Student: A glutamine on one helix of this bacterial heme-binding protein sits amid hydrogen bonds from a nanobody. What else holds the two together?
The target sequence: MQVAVAQSVIGWEAATTAVHAAAQHADSLGIRVNIAVVDTGGNLAAFLRMPGAFLHSIDIAIDKAYTAASFGLPTSHWHAALQQESAAVREGIVRRPRFVVFGGGLPIKQADQRIGGIGVSGGSEAQDEACAQAGLAAIGLTL
The starting nanobody, numbered sequentially along its chain: EVQLVESGGGLVQAGGSLRLSCVASGIILSKHTMAWYRQPPGNERDWVATILDVTTLYADSVKGRFTVSRDNAKNTLYLQMNSLEPEDTATYYCWDVTTFIWGQGTLVTVSS

Predicted structure:
């Protein structure tokens, strides 16, 4: 019996690089965002707020990262995924704390292994997701 | 207009060294996340290294052999490649991750 299982989590240098690169992309788009990275346990590993980003977007960015780390699915994919569920699941799951079903959150995977999640909030869903993508690209994980 | 122009590629024997350069225009290179990627013949593009401010990151396959650096006065990104192996044969691209702009690439061929 294996009492404990090894898991990989994102390192702090990679996490801080990802939030910094996401902020640079947001700046290039002329938007102000909050960016969060969490590890596989849902622990906040890095966070960056661009001055001027909306206050509500702080927790939204963190929860986008949390949702993406938890399910391994971009948060933009949830609308389509939920159409395959009963009405009770669709209505119930969005009432769960910290669940975000709109774009801007991406899982962080190295090879086939999930190591965390990144979330961006403060622009449009597409802009937030592009910022998250820039963060992942900076650490060599998504193209 | 942002332009990235790579140079320094060529033919080198295994165990040899090369330094690639990427001259940037239209951006202040030190304010951007910059990366090197490579595309081996017939394969997909692979990440090599990233530099952001003073932080450098490397793919496992090149750690200890390759060094990314920059000269802010010349607005130029460098990739110093040592202990080259035939598996390092690829077209090497400079990438401005911040704006998603790519250079044209420079071919490196490592002969056994």
């Amino acid at each position: 019996m294996q009492v404990a299982v090894a898991q990989s989590v994102i390192g702090w240098e990679a996490a801080t690089t990802a939030v910094h690169a996401a902020a640079q992309h947001a700046d290039s788009l002329g938007i102000r965002v909050n960016i969060a990275v969490v590890d596989t346990g849902g622990n906040l590993a890095a966070f960056l707020r661009m001055p001027g980003a909306f206050l509500h977007s702080i927790d939204i960015a963190i929860d986008k990262a949390y949702t993406a780390a938890s399910f391994g699915l971009p948060t933009s994919h949830w609308h389509a995924a939920l159409q395959q569920e009963s009405a009770a699941v669709r209505e119930g799951i969005v009432r769960r704390p910290r669940f975000v079903v709109f774009g801007g959150g991406l899982p962080i995977k190295q090879a086939d292994q999930r190591i965390g999640g990144i979330g961006v909030s403060g622009g449009s869903e597409a802009q937030d997701e592009a910022c998250a993508q820039a963060g992942l690209a900076a650490i060599g994980l998504t193209l | 207009e942002v332009q990235l122009v790579e140079s320094g590629g060529g033919l080198v024997q295994a165990g040899g060294s090369l330094r690639l350069s990427c001259v940037a225009s239209g951006i202040i290179l030190s304010k951007h996340t910059m990366a090197w990627y490579r595309q081996p013949p017939g394969n997909e593009r692979d990440w090599v290294a990233t530099i952001l401010d003073v932080t450098t990151l490397y793919a496992d396959s090149v750690k200890g052999r390759f060094t990314v650096s920059r000269d802010n006065a010349k607005n130029t990104l460098y990739l110093q490649m040592n202990s080259l192996e035939p598996e390092d044969t690829a077209t090497y691209y400079c990438w401005d991750v911040t704006t998603f702009i790519w250079g044209q690439g420079t071919l490196v061929t490592v002969s056994s």

Tutor: That is the target's Q24, which bonds to the binder's K31, T33 and T98. Nearby, binder side chains cover the target's A21, A134, A137 and A138. All structures and binding effects here come from computation, not experiment.

Student: What does L to I at position 52, in CDR2, do?

Tutor: The mutant is a better predicted binder. Leucine touches the target's T17, H20 and A21; isoleucine keeps H20 and A21 but trades T17 for Q24. Branching nearer the backbone may suit this stretch of helix. The mutant becomes the parent sequence, against which the next replacement is judged.

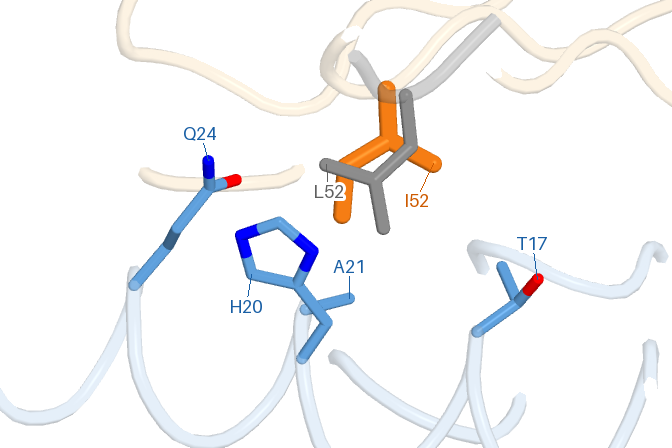
L to I at position 52 beside target T17, H20, A21 and Q24, with the old side chain gray, the new one orange and target residues blue. Throughout, dashed lines are the polar contacts of just the one model drawn; the description keeps to bonds found in a majority of the models.

Student: And F to A at position 100, in CDR3?

Tutor: That is predicted to bind far more weakly. The phenylalanine rests against the target's H25, Q133 and A134, bridging two helices. With alanine no reliable complex emerges, plausibly because a methyl group cannot span that gap.

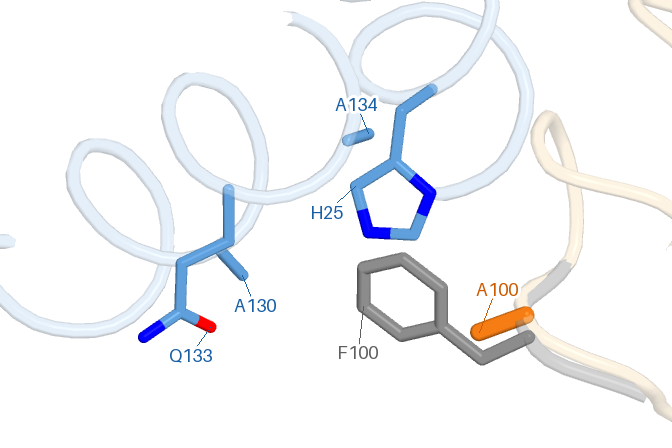
F to A at position 100, with target H25, A130, Q133 and A134.

Student: What about H to S at position 32, in CDR1?

Tutor: It is expected to be a much weaker binder, with no dependable docking. The histidine only grazes the target's Q24, so direct contacts do not explain this. It may support the loop carrying the binder's T33.

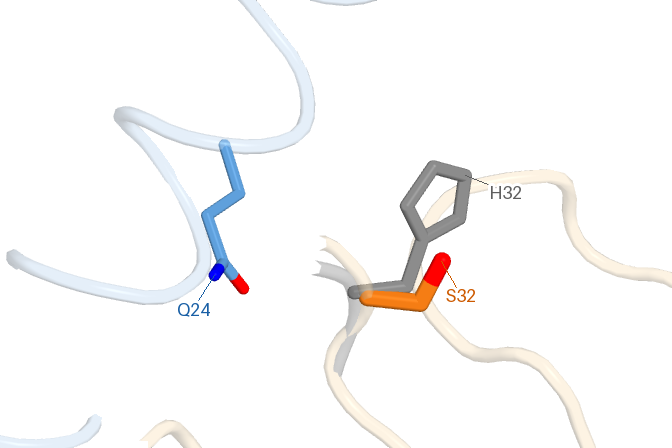
H to S at position 32, near target Q24.

Student: How does T to G at position 99 fare?

Tutor: It gives a poorer predicted binder. Neither residue contacts the target consistently, so the cause is unclear. Glycine might loosen CDR3 between the binder's T98 and F100.

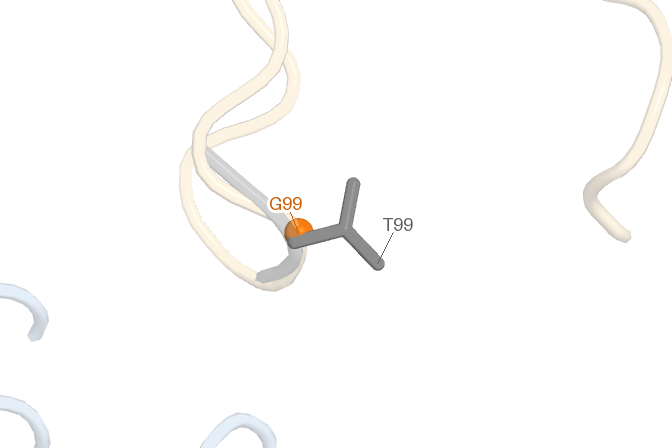
T to G at position 99, with no target residue close enough to draw.

Student: Back in CDR2, what of L to F at position 57?

Tutor: The mutant is predicted to bind much more weakly. Leucine lies against the target's E13, T17 and I139, whereas phenylalanine leaves the placement uncertain. Both are hydrophobic, so the larger, rigid ring is the likely difficulty.

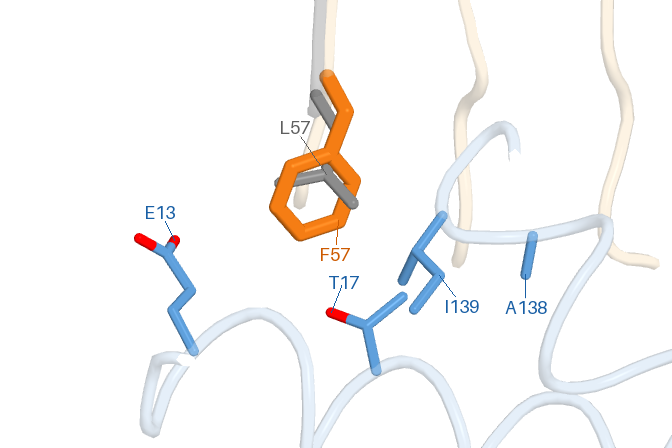
L to F at position 57, with target E13, T17, A138 and I139.

Student: And T to D at position 50?

Tutor: A far poorer predicted binder results, without a trustworthy pose. This CDR2 threonine touches the target's A138 and hydrogen-bonds to its backbone. Aspartate cannot donate such a bond in its usual charged state, and would probably face a carbonyl oxygen unfavorably.

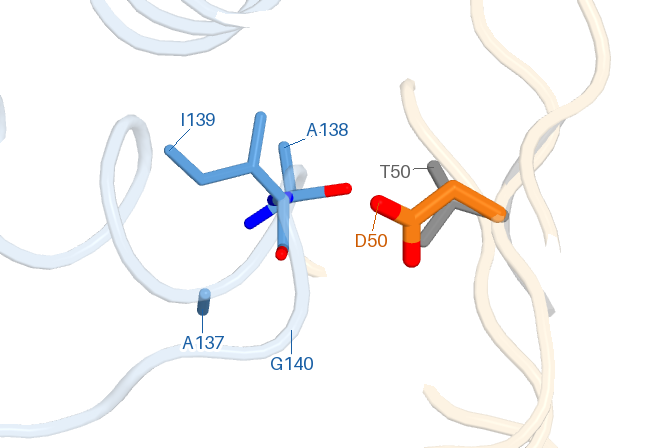
T to D at position 50, laid onto the earlier design's pose, with target A137, A138, I139 and G140.

Student: What happens with F to I at position 100?

Tutor: This is expected to be a much weaker binder. The ring's contacts with the target's H25, Q133 and A134 give way to an unresolved arrangement. Isoleucine is hydrophobic but shorter and not flat, which suggests that greasiness alone is insufficient.

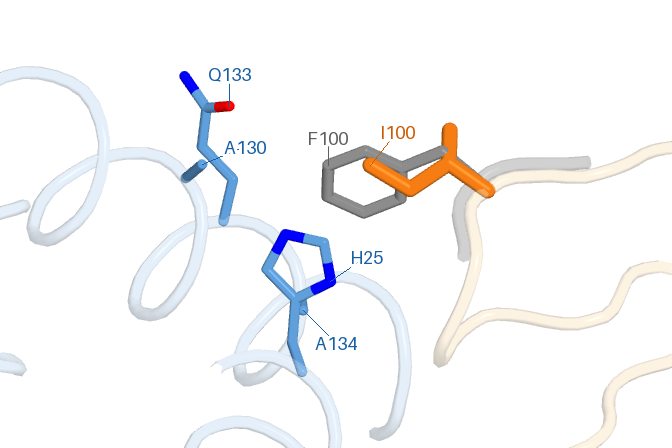
F to I at position 100, with target H25, A130, Q133 and A134.

Student: And F to N at position 100?

Tutor: It is predicted to bind far more weakly, again with no convincing complex. An amide could in principle bond to the target's H25 or Q133, but offers little nonpolar surface for A134. All three replacements point to a need for the ring's breadth, so the parent sequence keeps F100.

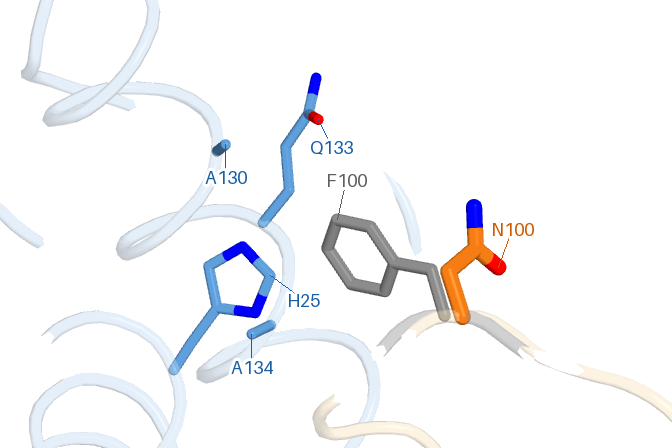
F to N at position 100, with target H25, A130, Q133 and A134.

Student: What does V to I at position 97, in CDR3, do?

Tutor: The mutant is expected to be a much stronger binder. In the parent sequence, valine touches the target's A134 and A137; isoleucine also reaches A138. The extra carbon probably fills space over these small alanines. Although the binder's L57 loses contact with the target's E13 and I139, this becomes the parent sequence, carrying I52 and I97.

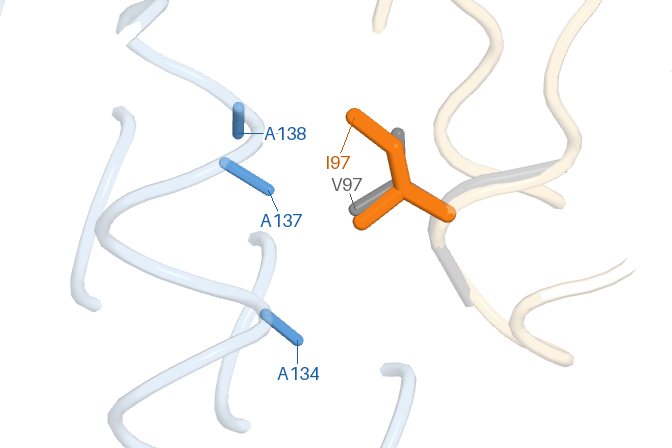
V to I at position 97, with target A134, A137 and A138.

Student: Then I to Y at position 97?

Tutor: That makes a far poorer predicted binder. Isoleucine fits against the target's A134, A137 and A138, but tyrosine yields no credible docking. The space is probably too tight for a ring with a hydroxyl tip.

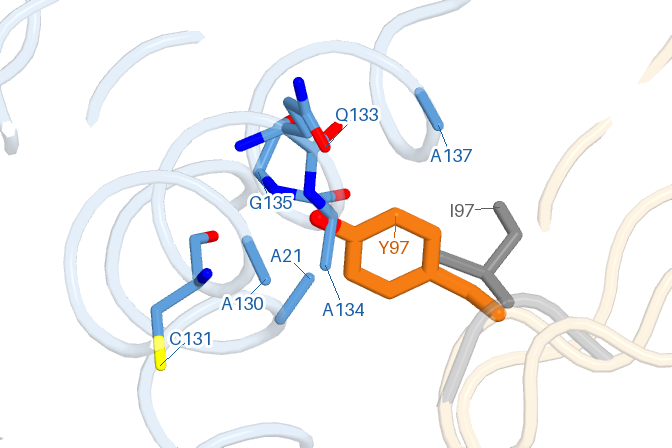
I to Y at position 97, laid onto the earlier design's pose, with target A21, A130, C131, Q133, A134, G135 and A137.

Student: How about I to Y at position 52?

Tutor: It is predicted to bind much more weakly. Tyrosine keeps the target's H20 and picks up T17, but gives up A21 and Q24. The binder's T33 also loses the target's A138, so the ring may be nudging the surfaces apart.

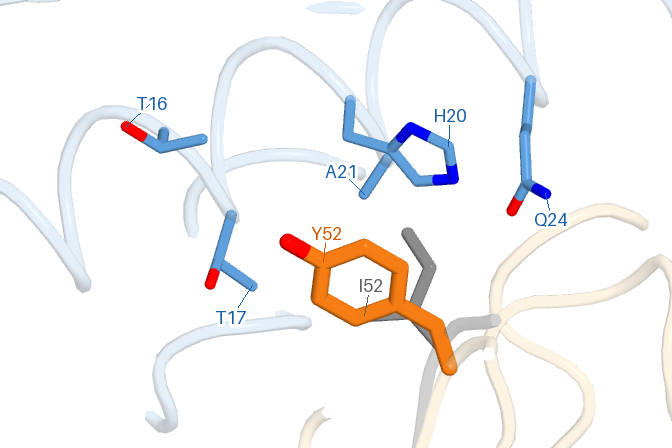
I to Y at position 52, with target T16, T17, H20, A21 and Q24.

Student: And T to K at position 55, in CDR2?

Tutor: The mutant is predicted to bind about as tightly as the parent sequence. Threonine only brushes the target's T17; lysine hydrogen-bonds to T16 and T17, and the binder's L57 regains the target's I139. Bonds at an exposed edge may merely substitute for bonds to water. The parent sequence keeps T55.

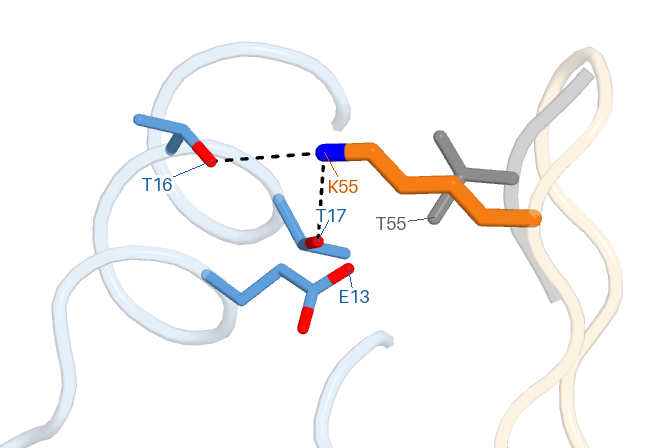
T to K at position 55, with target E13, T16 and T17.

Student: What about I to L at position 97?

Tutor: A much weaker binder is expected. Leucine retains the target's A137 and A138 but loses A134. The binder's T33 also loses A138, though its L57 regains I139. Leucine and isoleucine are isomers, so shape seems decisive: valine and isoleucine both branch next to the backbone, and both reach A134.

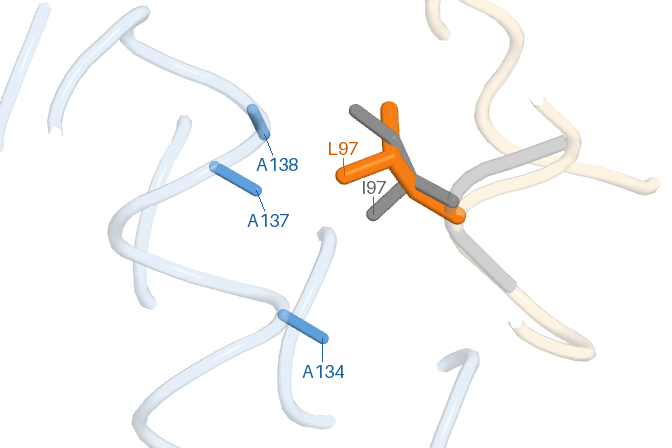
I to L at position 97, with target A134, A137 and A138.

Student: How does I to P at position 52 turn out?

Tutor: It is a far poorer predicted binder. Proline touches only the target's T17, abandoning H20, A21 and Q24. The binder's L57 regains I139, but hydrogen bonds vanish between binder Y37 and the target's A137 backbone, and between binder T98 and target Q24. Proline may distort CDR2 and shift the whole nanobody.

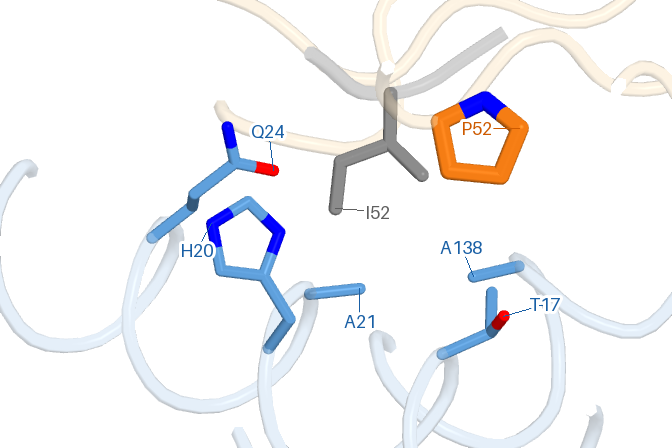
I to P at position 52, with target T17, H20, A21, Q24 and A138.

Student: And T to L at position 98, in CDR3?

Tutor: This mutant is predicted to bind far more weakly, and its position on the target is uncertain. Threonine nestles against the target's Q24 and hydrogen-bonds to it, with backbone bonds involving H25 and S28. Leucine lacks the hydroxyl, and its bulk may disrupt that polar network.

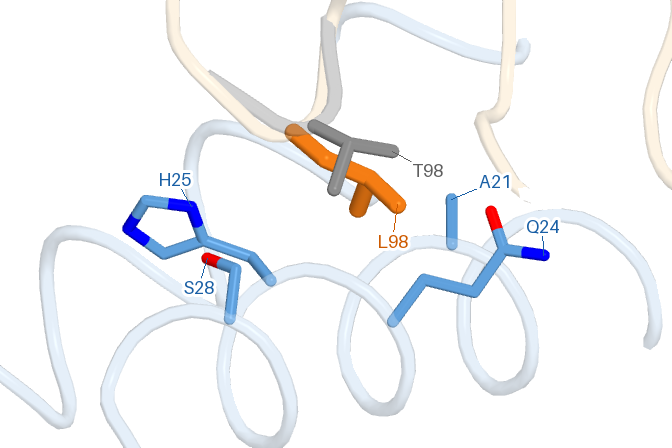
T to L at position 98, laid onto the earlier design's pose, with target A21, Q24, H25 and S28.

Student: Which design comes out best overall?

Tutor: The one with L to I at position 52 and V to I at position 97. It is expected to be a much stronger binder than the start, and its interface is modelled with confidence.
Its sequence: EVQLVESGGGLVQAGGSLRLSCVASGIILSKHTMAWYRQPPGNERDWVATIIDVTTLYADSVKGRFTVSRDNAKNTLYLQMNSLEPEDTATYYCWDITTFIWGQGTLVTVSS

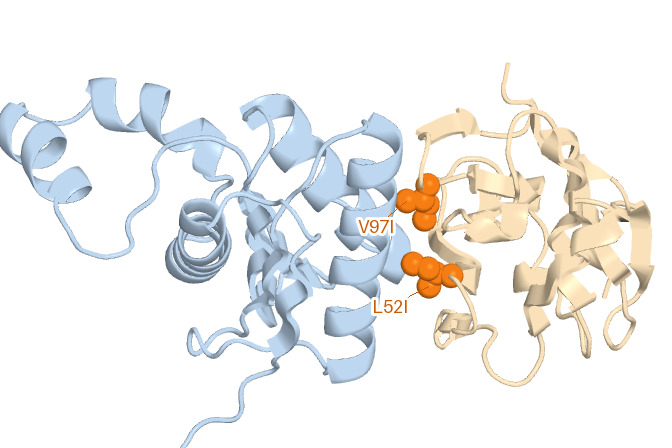
The whole final complex, with the target pale blue, the binder pale orange and side chains that differ from the start as orange spheres.

Student: So what does this target want from a binder?

Tutor: The predictions favor closely fitted nonpolar side chains: isoleucine at binder position 97 over the target's A134, A137 and A138, isoleucine at 52 against H20, A21 and Q24, and phenylalanine at 100 across H25 and A134. They also favor small hydrogen-bonding residues, with binder T98 meeting target Q24 and binder T50 meeting the A138 backbone. The binder's T33, Y37, W47 and W95 make contacts too, but are untested.

They argue against bulky rings at binder positions 52, 57 and 97, proline at 52, leucine at 97 or 98, aspartate at 50 and smaller residues at 100. They also favor keeping the binder's H32 and T99, although these make little or no contact with the target.